# Mutating a nanobody against a TrkA C-terminal domain

The target is a TrkA C-terminal domain-containing protein from Alkalibacterium, and the sequence shown may be just one domain of it.

Target sequence: MLQKKIHQIPKVFEGEVIEFEVSVEPDSDLDGMMARYLRLPYGSKLVKVRRHNNEFIPHQDTVFWSGDELFFTADSGFVSEVKKQLDKLN

Starting nanobody, numbered sequentially along the chain: QVKLEESGGGSVQAGGSLRLSCAASGHTSSTYIMGWFRQVPGKEREGVARIKSRTGKTWYADSVRDRFTISQDNAKNTVYLQMNSLKLEDTAIYYCTLLQRTDSPDPREGVVWGQGTQVTVSS

A model of the two together, with the target as the first chain:
């Protein structure tokens, strides 16, 4: 039986950063979008793209295509909102 | 080798309209995106409008939304940009573009640029 723990996490360290990935779906809004037009909520960044077996740092003129894996970081407090906005585009 | 042929530019007074055309010839995939970027000399190019060939889905820059309309004729691999309610700030060189899928990380790969068409809006 797990003991009940009150896990009050004082966010003195605002630096917990969550990494996650989004696969670009065929015919989504992300499919064919240039990175400069990807609007991200505060506290999030697109940090890497994996295309087939190659990983690279996206340029503002990078065009995403279906099958690309987009790697994001987001502050833990904003992860849910960032994922919701990305789901709308995907 | 894909080639873009642009037409329809010119001069017009503010509040007027122009229609740009861009025809693609050569070997293209069945999945590509056509549209326009524009450039004021001394500034970076900015996207104006795009249309996906397969689905017809469009995108517009906020500065032109509700004034510009992009459409396509897939049988001719041609896109059209109807520009209404033109403003002085719309003065630029308009470049037709075609984006094709690529495996390369180089952002210049898979992009074909037209020669550019001057649009001049005067008061």
């Amino acid at each position: 039986m797990l003991q009940k723990k009150i896990h009050q996490i004082p966010k003195v360290f605002e630096g917990e950063v969550i990494e996650f990935e989004v696969s670009v779906e065929p015919d989504s809004d992300l499919d064919g979008m240039m990175a400069r037009y990807l609007r991200l909520p505060y506290g999030s960044k697109l940090v890497k793209v994996r295309r087939h077996n190659n990983e690279f740092i996206p340029h503002q003129d990078t065009v995403f295509w279906s099958g690309d894996e987009l790697f994001f970081t987001a502050d833990s407090g904003f992860v849910s909102e960032v994922k919701k906005q990305l789901d709308k585009l995907n | 080798q894909v080639k873009l042929e642009e037409s329809g530019g010119g001069s017009v007074q503010a509040g007027g309209s122009l229609r740009l055309s861009c025809a693609a010839s050569g070997h293209t995939s069945s999945t590509y995106i056509m549209g326009w970027f524009r450039q004021v000399p001394g500034k970076e190019r900015e996207g104006v409008a795009r249309i996906k060939s397969r689905t017809g889905k469009t995108w517009y820059a906020d500065s032109v939304r509700d004034r510009f309309t992009i459409s396509q004729d897939n049988a001719k691999n041609t896109v059209y940009l109807q520009m209404n309610s033109l403003k002085l700030e719309d003065t630029a060189i308009y470049y037709c573009t075609l984006l094709q899928r690529t495996d390369s990380p180089d952002p210049r790969e898979g992009v074909v640029w037209g020669q550019g068409t001057q649009v001049t809006v005067s008061s």

The site spans an acidic loop around target D27 to M34, helical residues including Y37, and the strands and loops from R51 to S66. All structures and effects on binding here are computed by a model, and none is measured. Each round mutates the binder and is compared with the baseline, the best design so far.

## Round 1: R101I

Q: In CDR3, R101 rests against target W65 and hydrogen-bonds to S66, including its backbone. What does isoleucine do here?

A: It underperforms in silico, and the model cannot place the binder with confidence. A short, branched side chain probably lacks the reach and polar tip this spot favors.

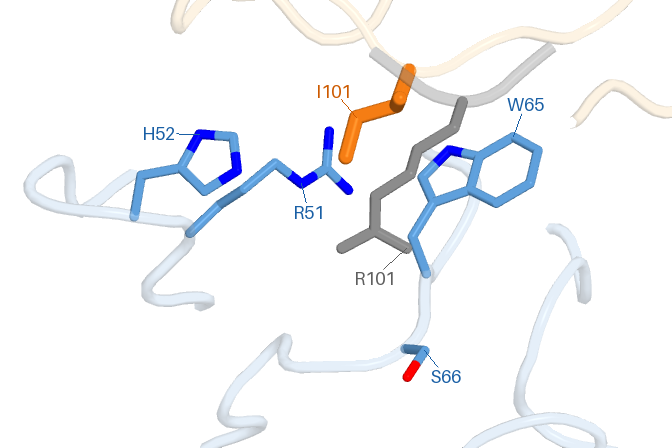
R101I near target R51, H52, W65 and S66, with the old side chain gray, the new one orange and target residues blue. These views use one predicted model apiece and draw its polar contacts as dashes; some don't hold up in repeat predictions, and the text doesn't count them.

## Round 2: L99V

Q: L99 in CDR3 lies against target V63 and W65. How does the smaller valine compare?

A: The prediction is level, so leucine stays. Valine reaches the same partners, suggesting that either provides enough nonpolar surface.

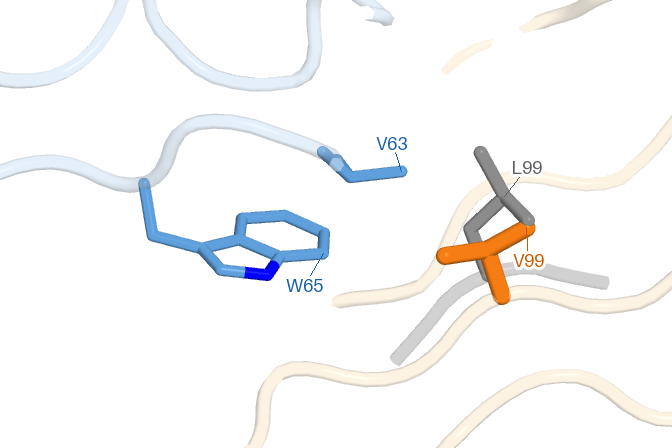
L99V beside target V63 and W65.

## Round 3: R54S and Q100S

Q: R54 in CDR2 forms a salt bridge with target D27, while Q100 in CDR3 grazes target W65. What if both become serine?

A: The predicted effect is neutral, and neither is kept. S54 has no lasting partner, and S100 still grazes W65. Binder K52 loses its hydrogen bond to the target S28 backbone but pairs with D27, perhaps standing in for the arginine.

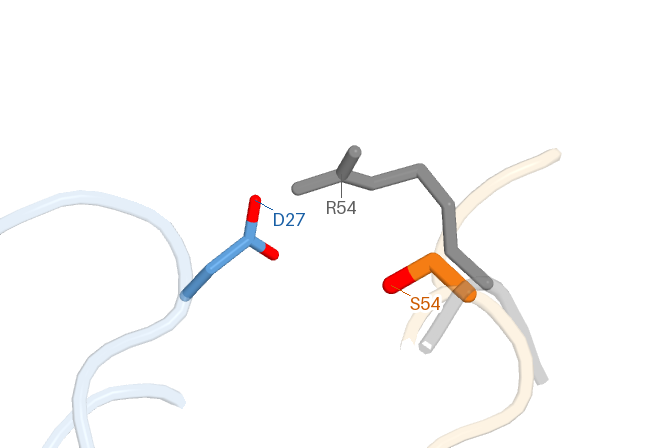
R54S near target D27.

## Round 4: S104Q

Q: S104 in CDR3 makes a backbone hydrogen bond to target R51. What follows from glutamine?

A: The mutant comes out behind in the prediction, with no reliable placement. Glutamine has the same backbone atoms, so the contacts do not explain this; it might alter the loop's shape.

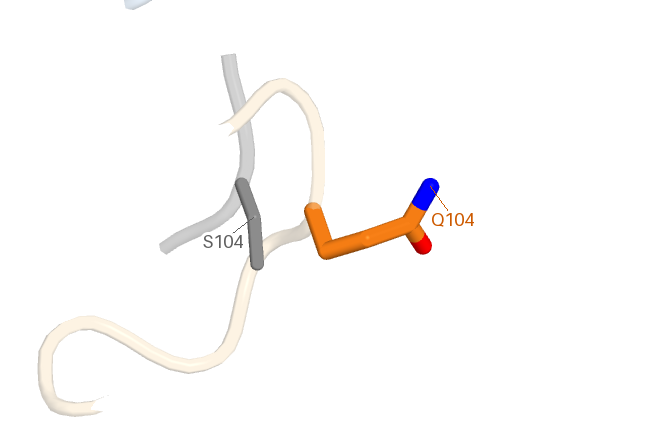
S104Q, with no target residue close enough to draw.

## Round 5: D103Y

Q: D103 in CDR3 touches and hydrogen-bonds to target H52. How does tyrosine fare?

A: It ties in silico and is set aside. Y103 leaves H52 and only brushes target R51 and N54, so the original hydrogen bond appears dispensable.

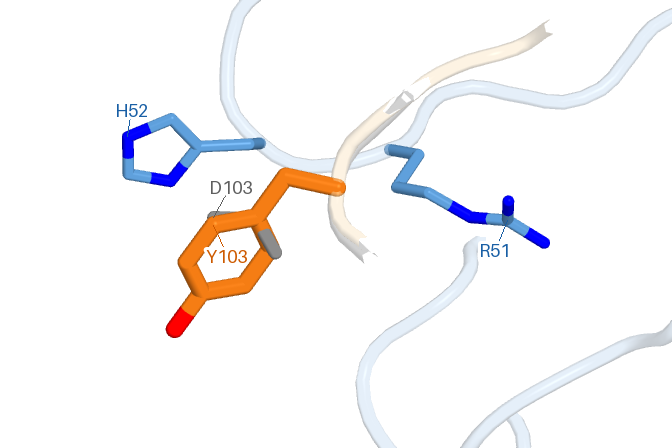
D103Y near target R51 and H52.

## Round 6: P107Y

Q: P107 in CDR3 sits against target H59 and D61. What does tyrosine change?

A: It outperforms proline in silico and enters the baseline. Y107 keeps those partners and adds target T62. Its broad ring probably covers more of this polar loop without adding charge.

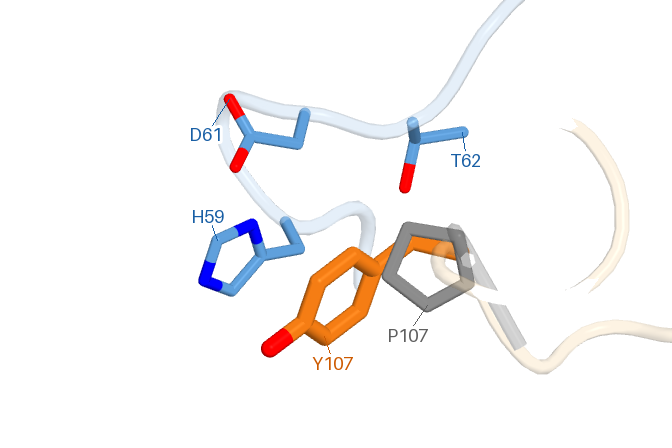
P107Y with target H59, D61 and T62.

## Round 7: I33A and Y107D

Q: I33 in CDR1 contacts target G32 and W65, and Y107 covers target H59, D61 and T62. What happens with alanine and aspartate, respectively?

A: The predicted effect is strongly negative, and the binder's position becomes uncertain. Alanine removes nonpolar bulk, while aspartate may repel D61. Either or both could be responsible.

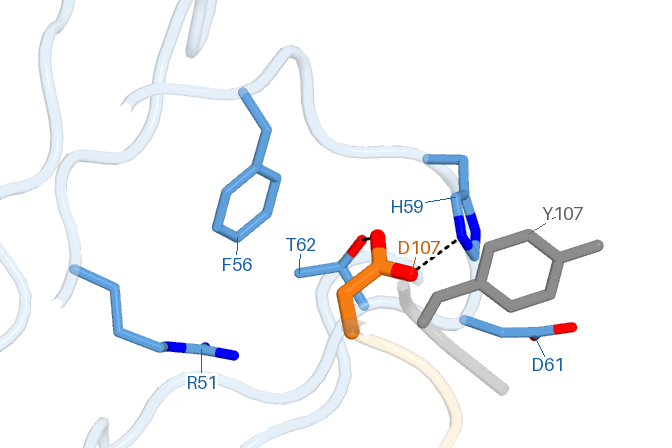
Y107D with target R51, F56, H59, D61 and T62.

## Round 8: Y107L

Q: Y107 lies along target H59, D61 and T62. How does leucine compare?

A: It falls far behind in the prediction, without a dependable binding arrangement. Hydrophobicity alone seems insufficient, and a flat ring may fit this loop better than a branched chain.

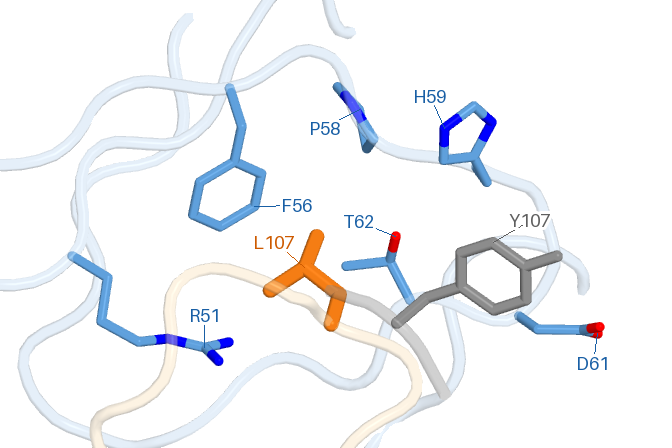
Y107L with target R51, F56, P58, H59, D61 and T62.

## Round 9: R54K and Y107P

Q: In this baseline, R54 only grazes target D27, while Y107 contacts target H59, D61 and T62. What do lysine at 54 and proline at 107 do?

A: The pair underperforms in silico. K54 also grazes D27, P107 misses T62, and binder E44 loses a salt bridge with target R36. Round 6 points to the proline as the likely cause.

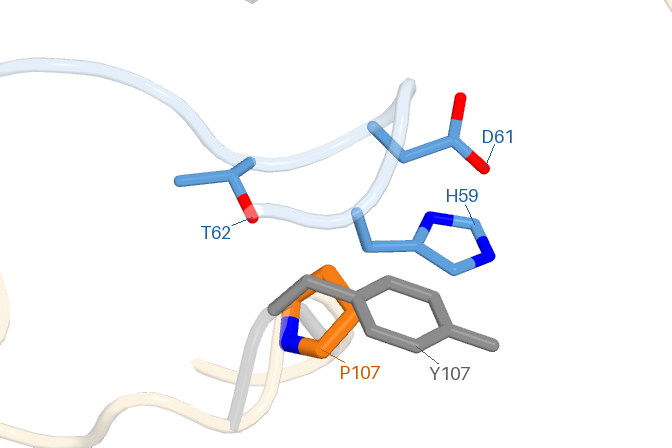
Y107P beside target H59, D61 and T62.

## Round 10: Y107E

Q: What if glutamate replaces Y107 against target H59, D61 and T62?

A: It underperforms by a wide margin in silico. E107 hydrogen-bonds to H59 and T62, but binder D103 loses target H52, and binder S104 loses its backbone bond to target R51. Losing the ring and placing an acid near D61 may unsettle CDR3.

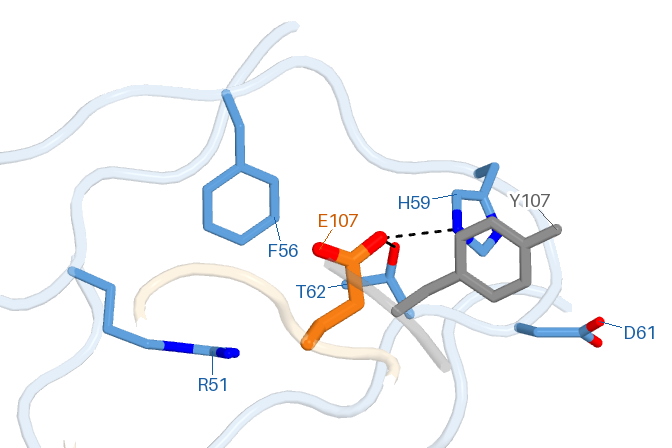
Y107E with target R51, F56, H59, D61 and T62.

## Round 11: L99H and D103E

Q: L99 touches target V63 and W65, and D103 contacts and hydrogen-bonds to target H52. How do histidine at 99 and glutamate at 103 fare?

A: They come out ahead in the prediction, and both join the baseline. H99 keeps leucine's partners, E103 meets H52 without the hydrogen bond, and binder T55 settles against target D27. Histidine's ring may suit W65, but the contacts give no clear explanation, and neither mutation can be credited separately.

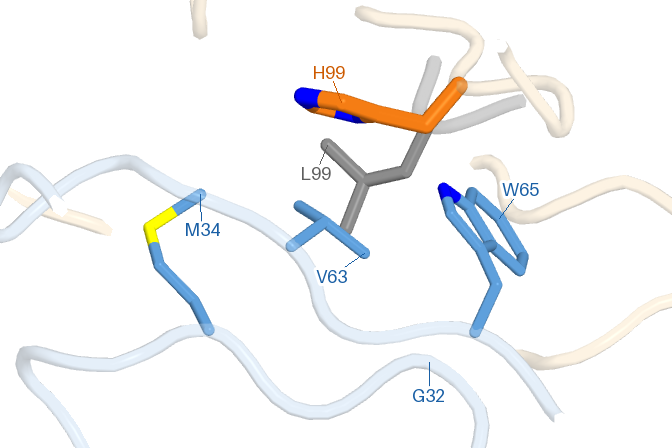
L99H among target G32, M34, V63 and W65.

## Round 12: R101Y

Q: R101 leans on target W65 and hydrogen-bonds to S66. What is tyrosine's effect?

A: The prediction shows little change, so arginine remains. Y101 gives up the S66 bonds and lies against target R51 and W65. Arginine and tyrosine both offer a long reach and a flat face, which may be what isoleucine lacks.

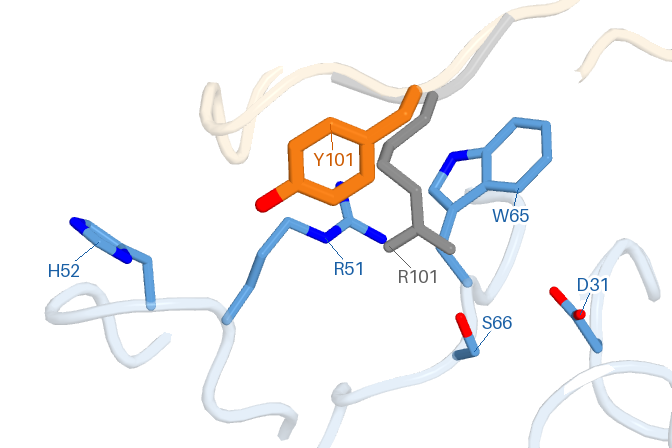
R101Y with target D31, R51, H52, W65 and S66.

## Round 13: R50H

Q: R50 in CDR2 hydrogen-bonds to the backbone of target G32. What does histidine do?

A: The predicted effect is positive, and H50 is carried forward. It nestles against target M34 and Y37 and hydrogen-bonds to Y37, so a compact polar ring seems to suit this partly nonpolar patch.

Other contacts shift too. The backbone bond to Y37 passes from binder G47 to A49, and binder F37 meets target D61. Binder K52 trades the target S28 backbone for a salt bridge with D27, from which binder T55 draws back.

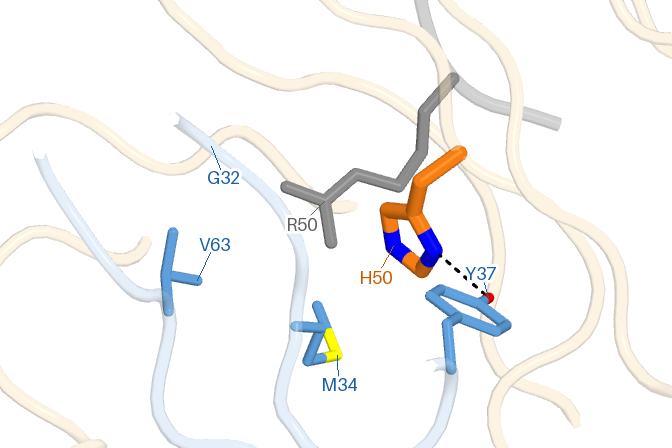
R50H with target G32, M34, Y37 and V63.

## Round 14: R54K

Q: R54 now forms a salt bridge with target D27. How does lysine alone compare?

A: The two are about even in silico, and arginine stays. K54 lies against D27 and keeps the bridge, as expected from its charge. Binder K52 loses D27, and binder E103 loses target H52.

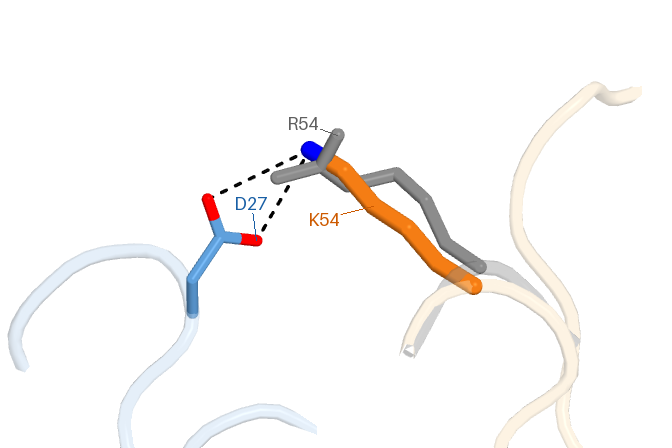
R54K beside target D27.

## Round 15: R54I and Y107N

Q: R54 pairs with target D27, and Y107 covers target H59, D61 and T62. What follows from isoleucine at 54 and asparagine at 107?

A: The predicted effect is negative. Neither new residue holds a consistent contact, and binder K52 also loses D27. Earlier rounds make the missing tyrosine the likelier cause, though this pair cannot settle it.

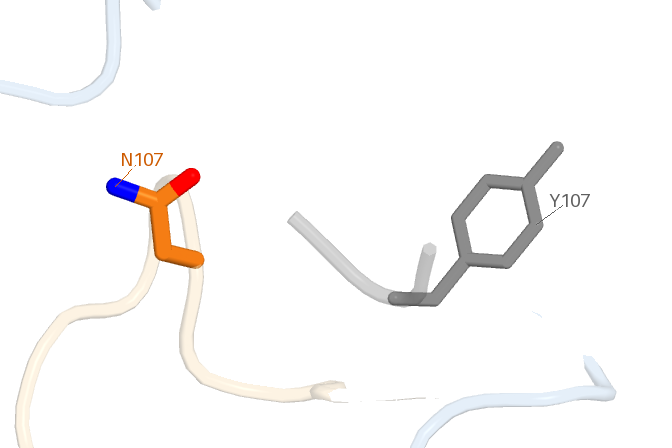
Y107N, with the old binder laid onto the new pose and no target residue close enough to draw.

## Round 16: T55N

Q: T55 in CDR2 just brushes target D27. What does asparagine change?

A: The prediction hardly moves, and threonine is retained. N55 is similarly peripheral, which probably explains the tie. Binder R54 gains close contact with D27 as binder K52 loses its bridge there.

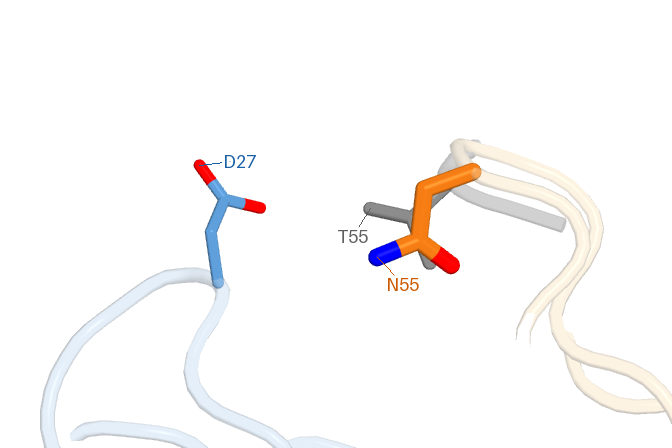
T55N near target D27.

## Round 17: R54S and Q100R

Q: R54 bridges to target D27, and Q100 skims target W65. How do serine at 54 and arginine at 100 fare?

A: The predicted effect is neutral, leaving the baseline unchanged. S54 has no stable partner, and R100 only skims W65. Binder K52 probably satisfies D27 well enough.

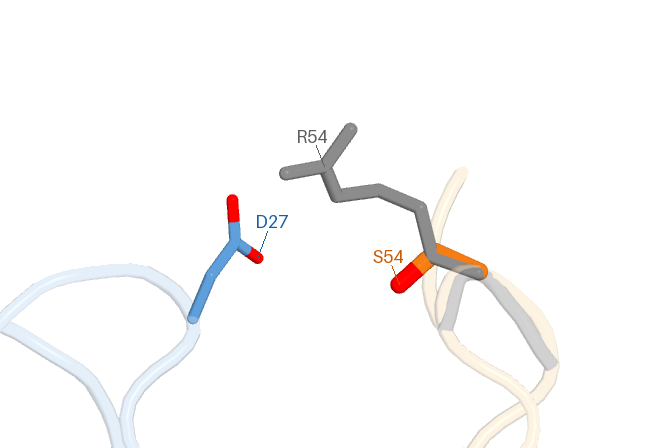
R54S near target D27.

## The resulting design

The best design, from round 13, combines R50H, L99H, D103E and P107Y. It far outperforms the start in silico, with a confidently modelled interface.

Final sequence: QVKLEESGGGSVQAGGSLRLSCAASGHTSSTYIMGWFRQVPGKEREGVAHIKSRTGKTWYADSVRDRFTISQDNAKNTVYLQMNSLKLEDTAIYYCTLHQRTESPDYREGVVWGQGTQVTVSS

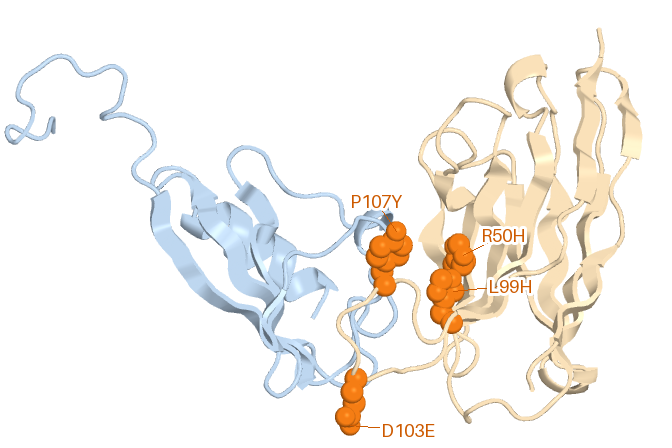
The final complex, with the target pale blue, the binder pale orange and side chains that differ from the start as orange spheres.

## What this target wants

The predictions most clearly favor tyrosine at binder position 107, against target H59, D61 and T62, and histidine at 50, against target M34 and Y37. They favor H99 and E103 as a pair; in the final model, H99 meets target M34 and V63, and E103 meets target H52. Position 101 suits arginine or tyrosine beside target W65, and 104 prefers serine to glutamine.

Binder K52, R54 and K57 supply positive charge to the target's acidic D27, D29 and D31, although the R54 bridge appears dispensable. Binder I33, F37, W59 and P105 add nonpolar contact, but none is tested alone. Positions 55 and 100 seem tolerant.

The predictions argue against leucine or glutamate at 107 above all, and also against proline there, isoleucine at 101 and glutamine at 104. Aspartate and asparagine at 107 are suspect, but appear only alongside other mutations.